# Editing a minibinder against a Roadblock/LC7 protein

The target is a Roadblock/LC7 domain-containing protein from Xanthomonadales, possibly a single domain of it. The site spans a helix, the loop after it and an adjoining β-strand.

Target sequence: MRRAPLLSKTATECANRALLQLGESSPGIQLAVLTSADGFEVACYRAHGAESAAAKVAAMTSSLTALADAISRETGLRNAHNLIIESETGTVVLLSLRQTRQPLSLAIVASKQAILGHLLWAARNAGNALARIVE

Starting minibinder, 87 residues: DDLENFTPEQIIGAFFAALAARHPDLYRALLDALAQTGEPLRITFEFGPRPVVIDIPRTNPRGPRRGRRALRRFIRRYRRFYRRALQ

Here is the predicted structure of the unmutated complex.
């Protein structure tokens, strides 16, 4: 079975631009990573001066997606779309892009400067833009 | 969102059961961190339009041992809700 490429060169450039816009639109975003179901980075934003490990975040995103699926199977609930983890040190947001032909996830790591309402609006806007790009 | 067999409390119980069973290192790290600092943590799962929110309260006002007891009580409460749903 032949695997299709995840994104064309043009789609990848558009995805990186969408993630850049996300990173600039909400204060405190340190890292935004678009990942495949296999846990590979497809596109990324890293804040200037931020320590980031896009590959590590992509692998974490895959693990968190598997946990959400396990919870769904255990409870009979369907399709966990979003996971939000808030602590005093920061926030992680995971969005599933289920509307794409290829299953992708957006992981966002934000510092404690992030304002959750702004972060979620910006993340949802980026998710919608990404869904149109990666068809 | 069409499967309403579980209350939010039961879903929280399922989360802790699944975390302990499938991701024991993450479960232990979470409990250790929360017991040590007492820091509150909020975990939100969005299943369709309905969010399920897990609020792990500040638990360590007098030291890590009391924090661990409070966390165990918190988690046991929710796992009981889930166990009852399986009966």
């Amino acid at each position: 079975m032949r695997r299709a490429p995840l994104l064309s060169k043009t789609a990848t450039e558009c995805a990186n631009r969408a993630l850049l816009q996300l990173g600039e639109s909400s204060p405190g975003i340190q890292l935004a990573v678009l990942t495949s179901a296999d846990g590979f980075e497809v596109a990324c934003y890293r804040a200037h001066g931020a320590e980031s490990a896009a590959a590590k975040v992509a692998a974490m995103t895959s693990s968190l997606t598997a946990l959400a699926d396990a919870i769904s199977r255990e409870t009979g609930l369907r399709n966990a779309h979003n996971l939000i983890i808030e602590s005093e040190t920061g926030t992680v947001v995971l969005l599933s892009l289920r509307q794409t032909r290829q299953p992708l996830s957006l992981a966002i790591v934000a510092s404690k400067q992030a304002i959750l309402g702004h972060l979620l609006w910006a993340a949802r806007n980026a998710g919608n833009a990404l869904a149109r790009i990666v068809e | 969102d069409d499967l309403e067999n579980f209350t939010p409390e039961q879903i929280i119980g399922a989360f802790f059961a699944a975390l302990a069973a499938r991701h024991p290192d993450l479960y232990r790290a979470l409990l250790d961190a929360l017991a040590q600092t007492g820091e509150p943590l909020r975990i939100t799962f969005e299943f369709g339009p309905r969010p399920v929110v897990i609020d792990i309260p500040r638990t360590n006002p007098r030291g890590p041992r009391r924090g661990r007891r409070a966390l165990r009580r918190f988690i046991r409460r929710y796992r009981r809700f889930y166990r009852r749903a399986l009966q």

All structures and outcomes here are computed, not measured. Each round edits the parent, the best design so far, and edits carry forward only where a new parent is named.

## Round 1: E46K

Binder E46, on the strand, pairs through its backbone with target H81 and N82, hydrogen-bonds to N82 and forms a salt bridge with target R124. Put simply, E46K is predicted to leave the binder sticking just as before. Lysine loses the side-chain bonds but keeps the backbone pairing, which is probably what matters here.

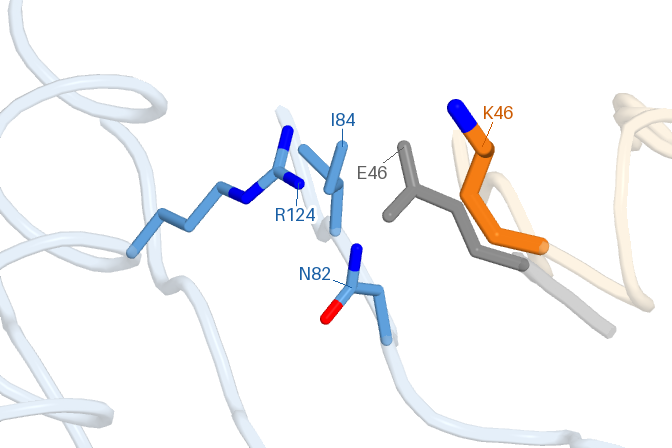
E46K near target N82, I84 and R124, with the old side chain gray, the new one orange and target residues blue. Only one of the repeated predictions is pictured each time, with dashes for its possible hydrogen bonds; some don't hold up in repeat predictions, and the text doesn't count them.

## Round 2: F6L

Binder F6, in the N-terminal loop, rests against target T75. There is reason to expect that F6L makes binding neither stronger nor weaker. Leucine still reaches T75, apparently well enough in this parent.

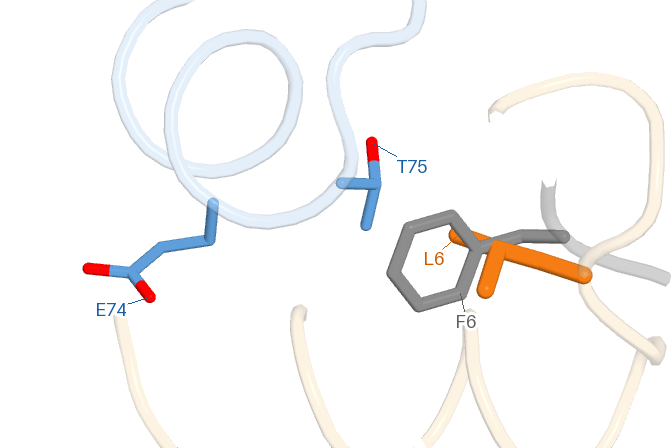
F6L beside target E74 and T75.

## Round 3: R42Y

Binder R42, on the strand, lies against target E86 and shares backbone hydrogen bonds with it. The R42Y variant has lower predicted affinity than the parent. It cannot be placed reliably on the target; a flexible, positive side chain may suit this acidic neighbor better than a ring.

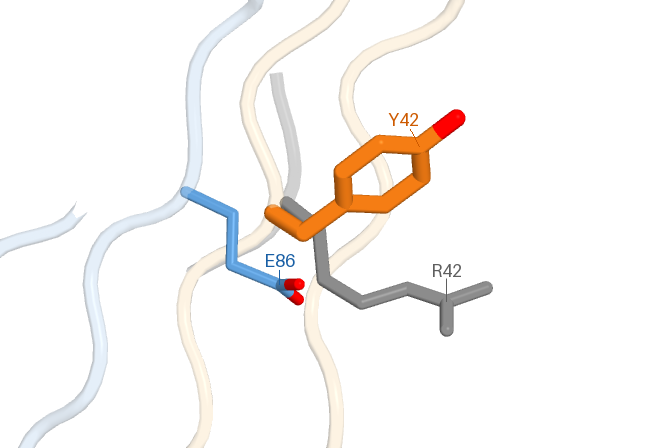
R42Y beside target E86.

## Round 4: F15L

Binder F15, in the first helix, covers target L67 and I71. Think of F15L as a neutral edit for predicted binding. Leucine keeps only I71, suggesting that the ring's reach to L67 is dispensable.

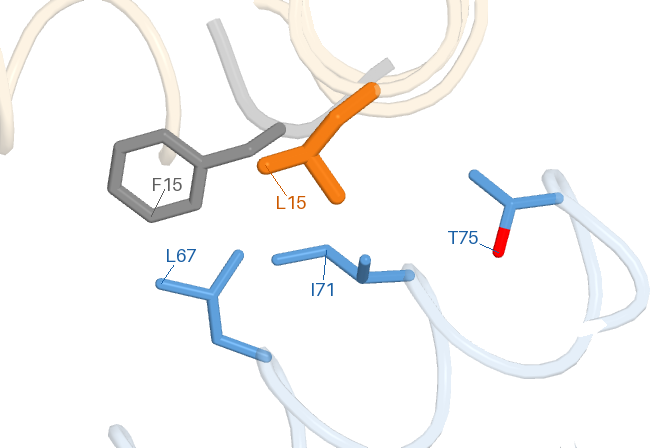
F15L near target L67, I71 and T75.

## Round 5: P40Y

Binder P40 sits just before the strand, against target E88. With P40Y, the binder is predicted to hold on about as tightly. Tyrosine only grazes target E86, S87 and E88, so its bulk seems to go unused.

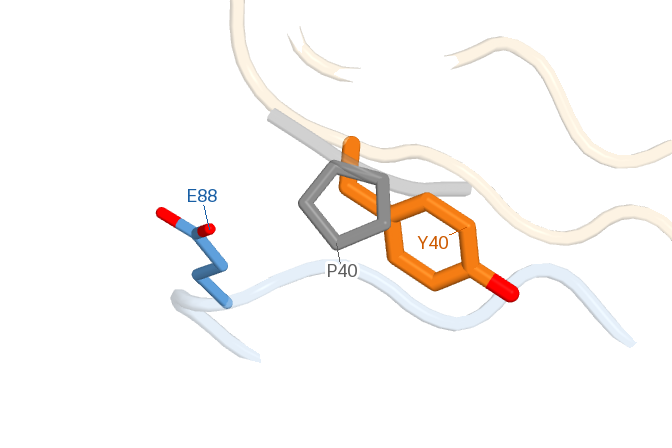
P40Y beside target E88.

## Round 6: I11V

Binder I11, in the first helix, meets target L77. Binding is expected to be no stronger or weaker with I11V. Valine preserves this hydrophobic contact, so the extra carbon appears unnecessary.

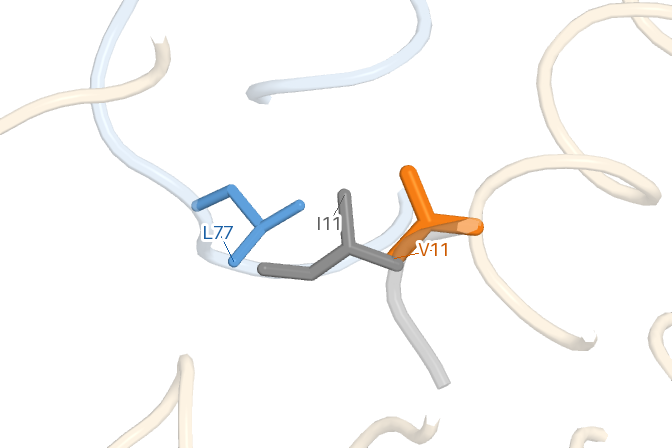
I11V beside target L77.

## Round 7: A14F/F47L/R58L

In the binder, helical A14 brushes target T75, loop residue F47 nestles against target L77 and A80, and loop residue R58 forms a salt bridge with target E88. This variant's predicted affinity falls below the parent's. No dependable bound structure emerges. Crowding, lost packing and the missing charge are all plausible causes, and this round cannot separate them.

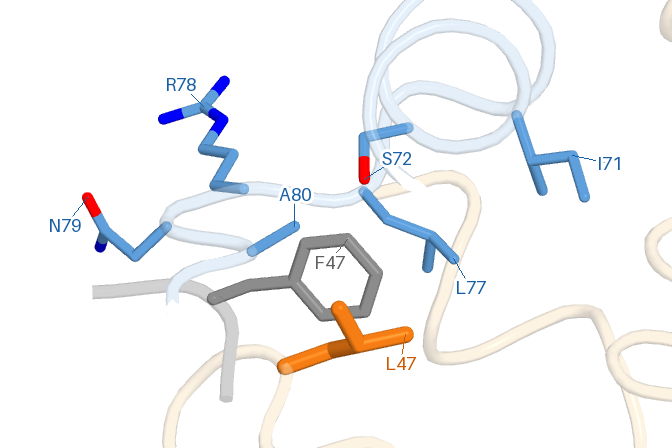
F47L amid target I71, S72 and L77 through A80.

## Round 8: L41I

Binder L41, on the strand, leans on target S87. L41I counts as neutral for modelled binding. Isoleucine keeps that contact, and binder F47 picks up target S72. Either branched hydrophobic residue seems to serve.

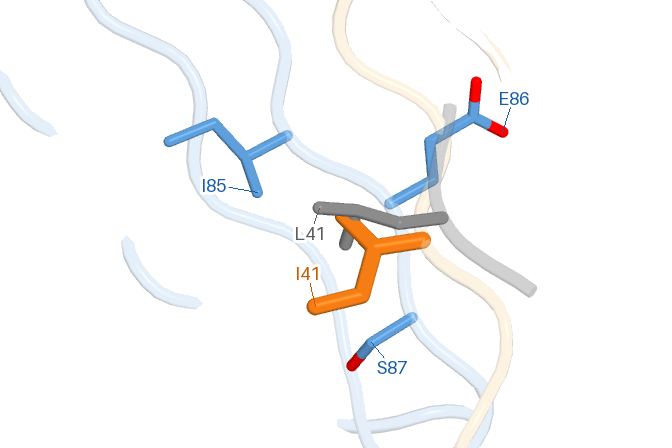
L41I near target I85, E86 and S87.

## Round 9: F45L

Binder F45 reaches from the strand to target I71 and L83. Put simply, F45L is predicted to make the binder stick more tightly, and the variant becomes the parent. Leucine keeps L83 but gives up I71, so the contacts alone do not explain the gain. A smaller side chain may fit more easily between the target's helix and strand.

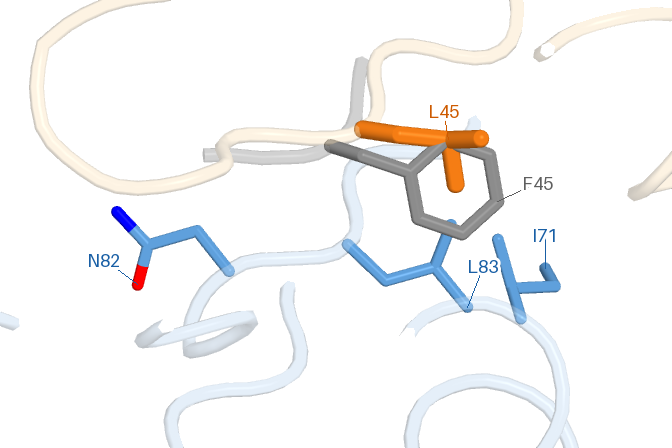
F45L near target I71, N82 and L83.

## Round 10: D2P

Binder D2, near the N-terminus, has no consistent contact with the target. There is reason to expect much the same binding with D2P. Proline just skims target L77, probably too lightly to matter.

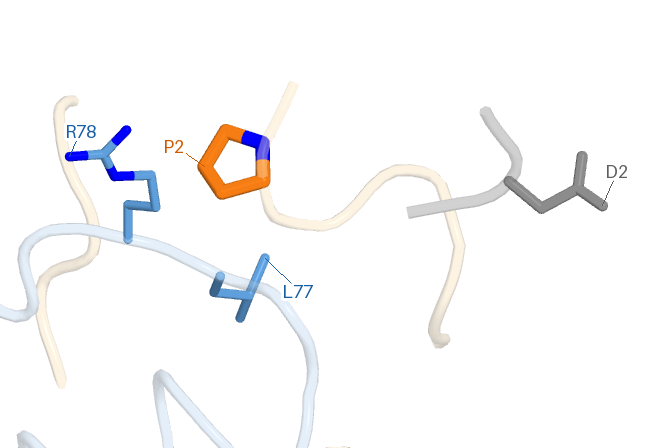
D2P near target L77 and R78, with the old binder superimposed on the new bound structure.

## Round 11: R22P/R42Y/T44H

Binder R22, in the first helix, touches target A70 and lies near the like-charged target R73. On the binder's strand, R42 and T44 pair with target E86 and I84. The variant's predicted affinity is far below the parent's. Its placement is uncertain. R42Y was unfavorable alone, and proline may disrupt the helix, but each edit's share is unknown.

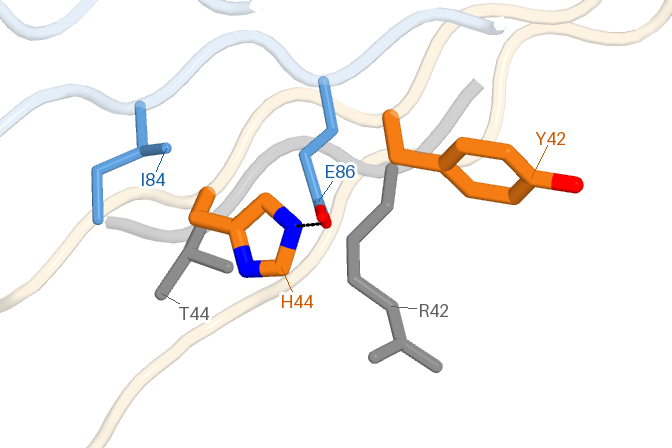
T44H and R42Y beside target I84 and E86.

## Round 12: A18L

Binder A18, in the first helix, makes only glancing contact with target L67, A70 and I71. Think of A18L as a large upgrade to predicted binding; this variant is the new parent. Leucine settles against A70 and I71, likely filling hydrophobic space that alanine left open. The gain comes although binder L3, R22 and H23 lose their contacts with target G76, A70 and L67, respectively.

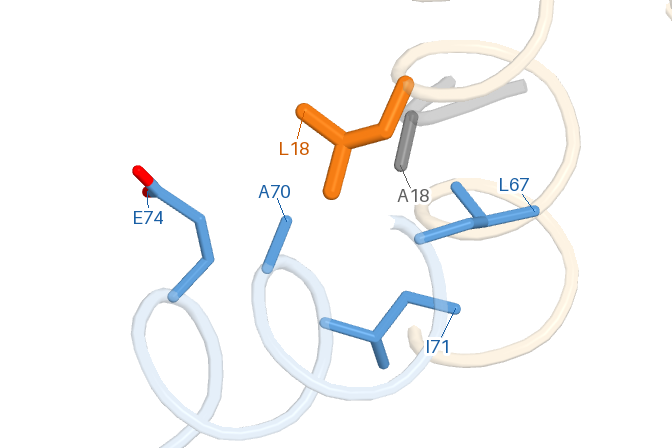
A18L near target L67, A70, I71 and E74.

## Round 13: F6L/A14L/P40F

Binder F6 rests on target T75, binder A14 grazes target I71, and binder P40 meets target E88. Together, these edits are predicted to make the binder stick far less tightly.

L14 now presses on target I71 and E74, while L6 and F40 make only faint contact. Binder L3 and L18 gain target E74 and L67, but binder I11 loses target L77 and the salt bridge from binder E46 to target R124 breaks. Bulk at position 14 may displace the helix, though no variant isolates it.

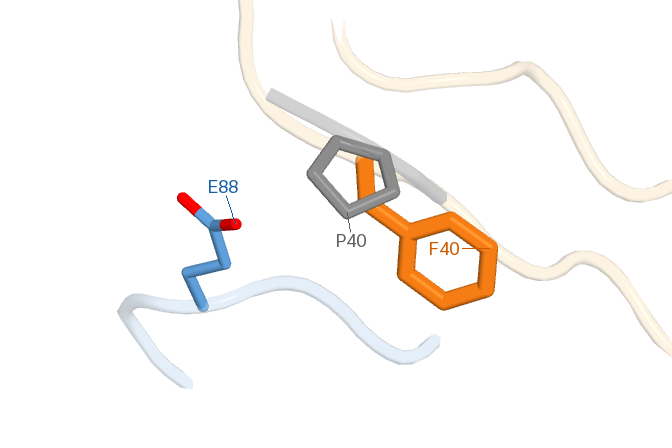
P40F beside target E88.

## Round 14: F6L

Binder F6 still lies against target T75, in a parent that now carries F45L and A18L. Here F6L is expected to weaken binding. Leucine keeps T75, and binder L3 gains target E74 and T75, so the contacts offer no clear explanation. The same edit was neutral in round 2, which suggests that its effect depends on the surrounding design.

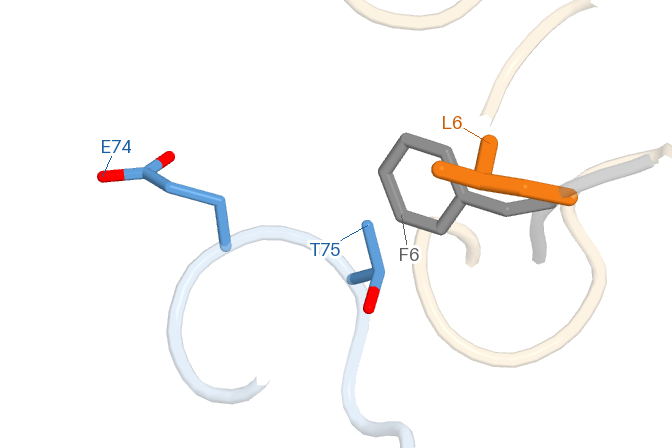
F6L beside target E74 and T75.

## Round 15: G48M

Binder G48, in the loop after the strand, brushes target N79 and H81. The G48M variant has a predicted affinity similar to the parent's.

Methionine lies against target R78 and A80 and forms a backbone hydrogen bond with R78, while binder F47 gains target S72 and N79. Binder E46 trades its backbone bond to target H81 for one to A80, and loses its side-chain bonds to target N82 and R124. Gains and losses probably cancel.

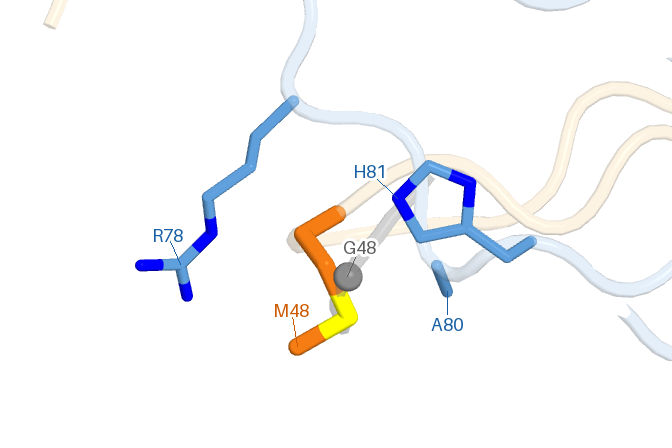
G48M near target R78, A80 and H81.

## Round 16: R58Y

Binder R58 forms a salt bridge from its loop to target E88. Think of R58Y as a large downgrade to predicted binding. Tyrosine finds no lasting contact, and binder P40 also loses E88. The charge pair likely anchors this end of the interface.

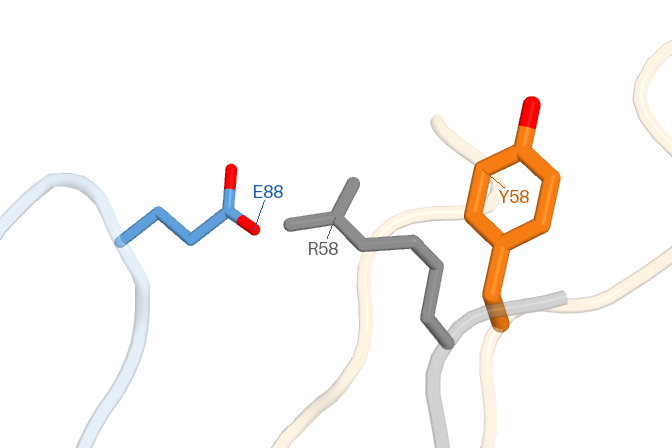
R58Y beside target E88.

## Round 17: L18P

Binder L18 sits against target A70 and I71. Put simply, L18P is predicted to loosen the binder's hold greatly. No reliable bound arrangement results. Proline lacks leucine's reach and the backbone NH needed for helical hydrogen bonding, so it probably harms both packing and helix.

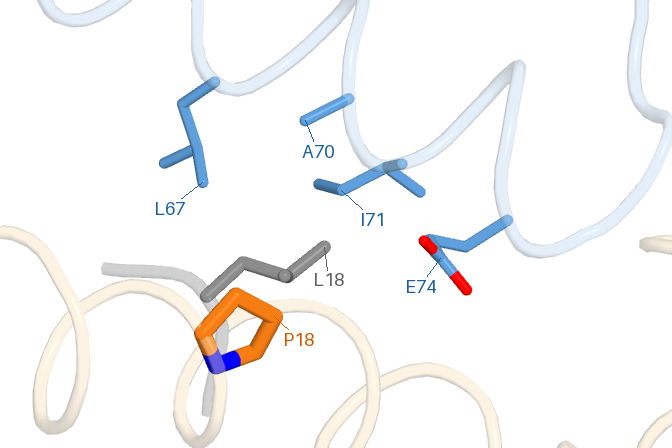
L18P near target L67, A70, I71 and E74, with the variant superimposed on the earlier design's bound structure.

## Round 18: F47V

Binder F47 now contacts target I71, L77 and A80. There is reason to expect that F47V makes binding weaker. Valine touches target A68 and L77 instead, binder I11 loses L77, and binder E46 loses its backbone bond to target H81. The ring seems to fill this corner and steady its neighbors in a way valine cannot.

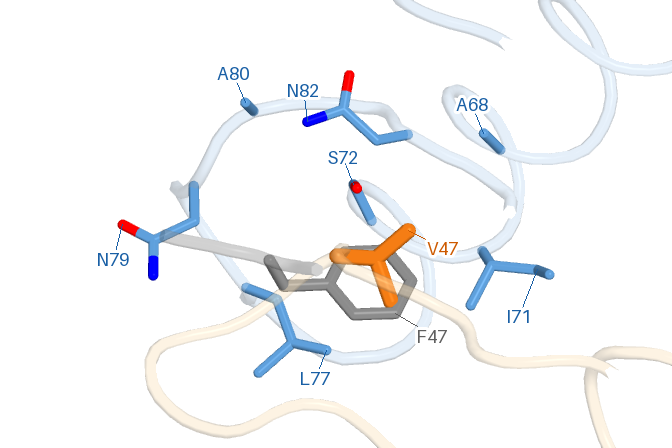
F47V amid target A68, I71, L77 and A80.

## Round 19: L3N/E39Q/R83E

Binder L3, in the N-terminal loop, and binder R83, in the third helix, have no persistent target contact in this parent. Binder E39 lies against target E88, which shares its negative charge. The variant has higher predicted affinity and becomes the parent. Q39 keeps the E88 contact, while N3 and E83 remain unengaged. Relief of charge repulsion is a plausible reason, but none of the three edits is tested alone.

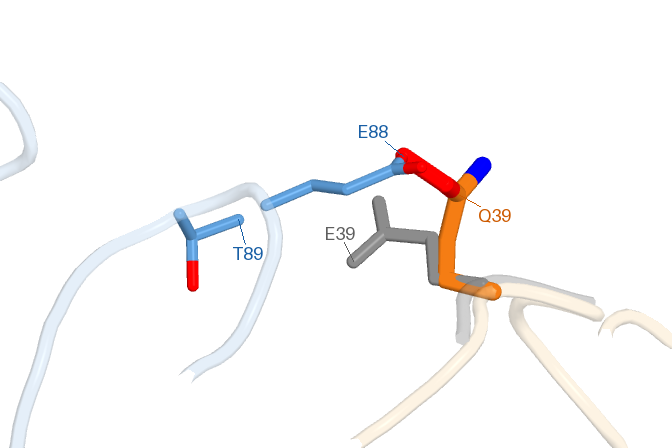
E39Q near target E88 and T89.

## The resulting design

The best design carries L3N/A18L/E39Q/F45L/R83E. It is predicted to bind far better than the starting design, and its interface is modelled with confidence.

Final sequence: DDNENFTPEQIIGAFFALLAARHPDLYRALLDALAQTGQPLRITLEFGPRPVVIDIPRTNPRGPRRGRRALRRFIRRYRRFYERALQ

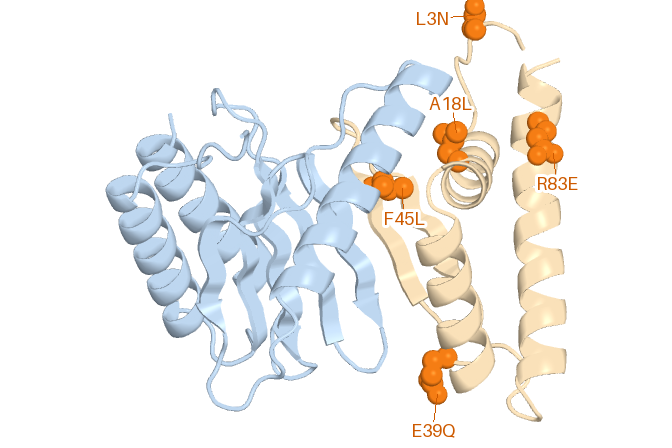
The final complex, with the target pale blue, the binder pale orange and the side chains that differ from the start as orange spheres.

## What this target wants from a binder

The predictions favor hydrophobic cover for the target's helix and loop. Leucine at binder position 18, against target A70 and I71, gives the largest predicted gain. Binder I11, F15 and L19 extend that cover over target L77, I71 and L67, and somewhat smaller side chains are tolerated at 11 and 15. Phenylalanine is favored at 47 and, in the later parent, at 6.

Along the target's strand, the predictions favor backbone pairing from binder R42, T44 and E46, with leucine rather than phenylalanine at 45 facing target L83. The charge at 46 appears dispensable. The acidic target E86 and E88 suit arginine at binder positions 42 and 58, and possibly a neutral residue at 39.

The predictions argue against proline at 18, tyrosine at 42 or 58, and valine at 47. Bulk at 14 is also suspect, though it appears only alongside other edits.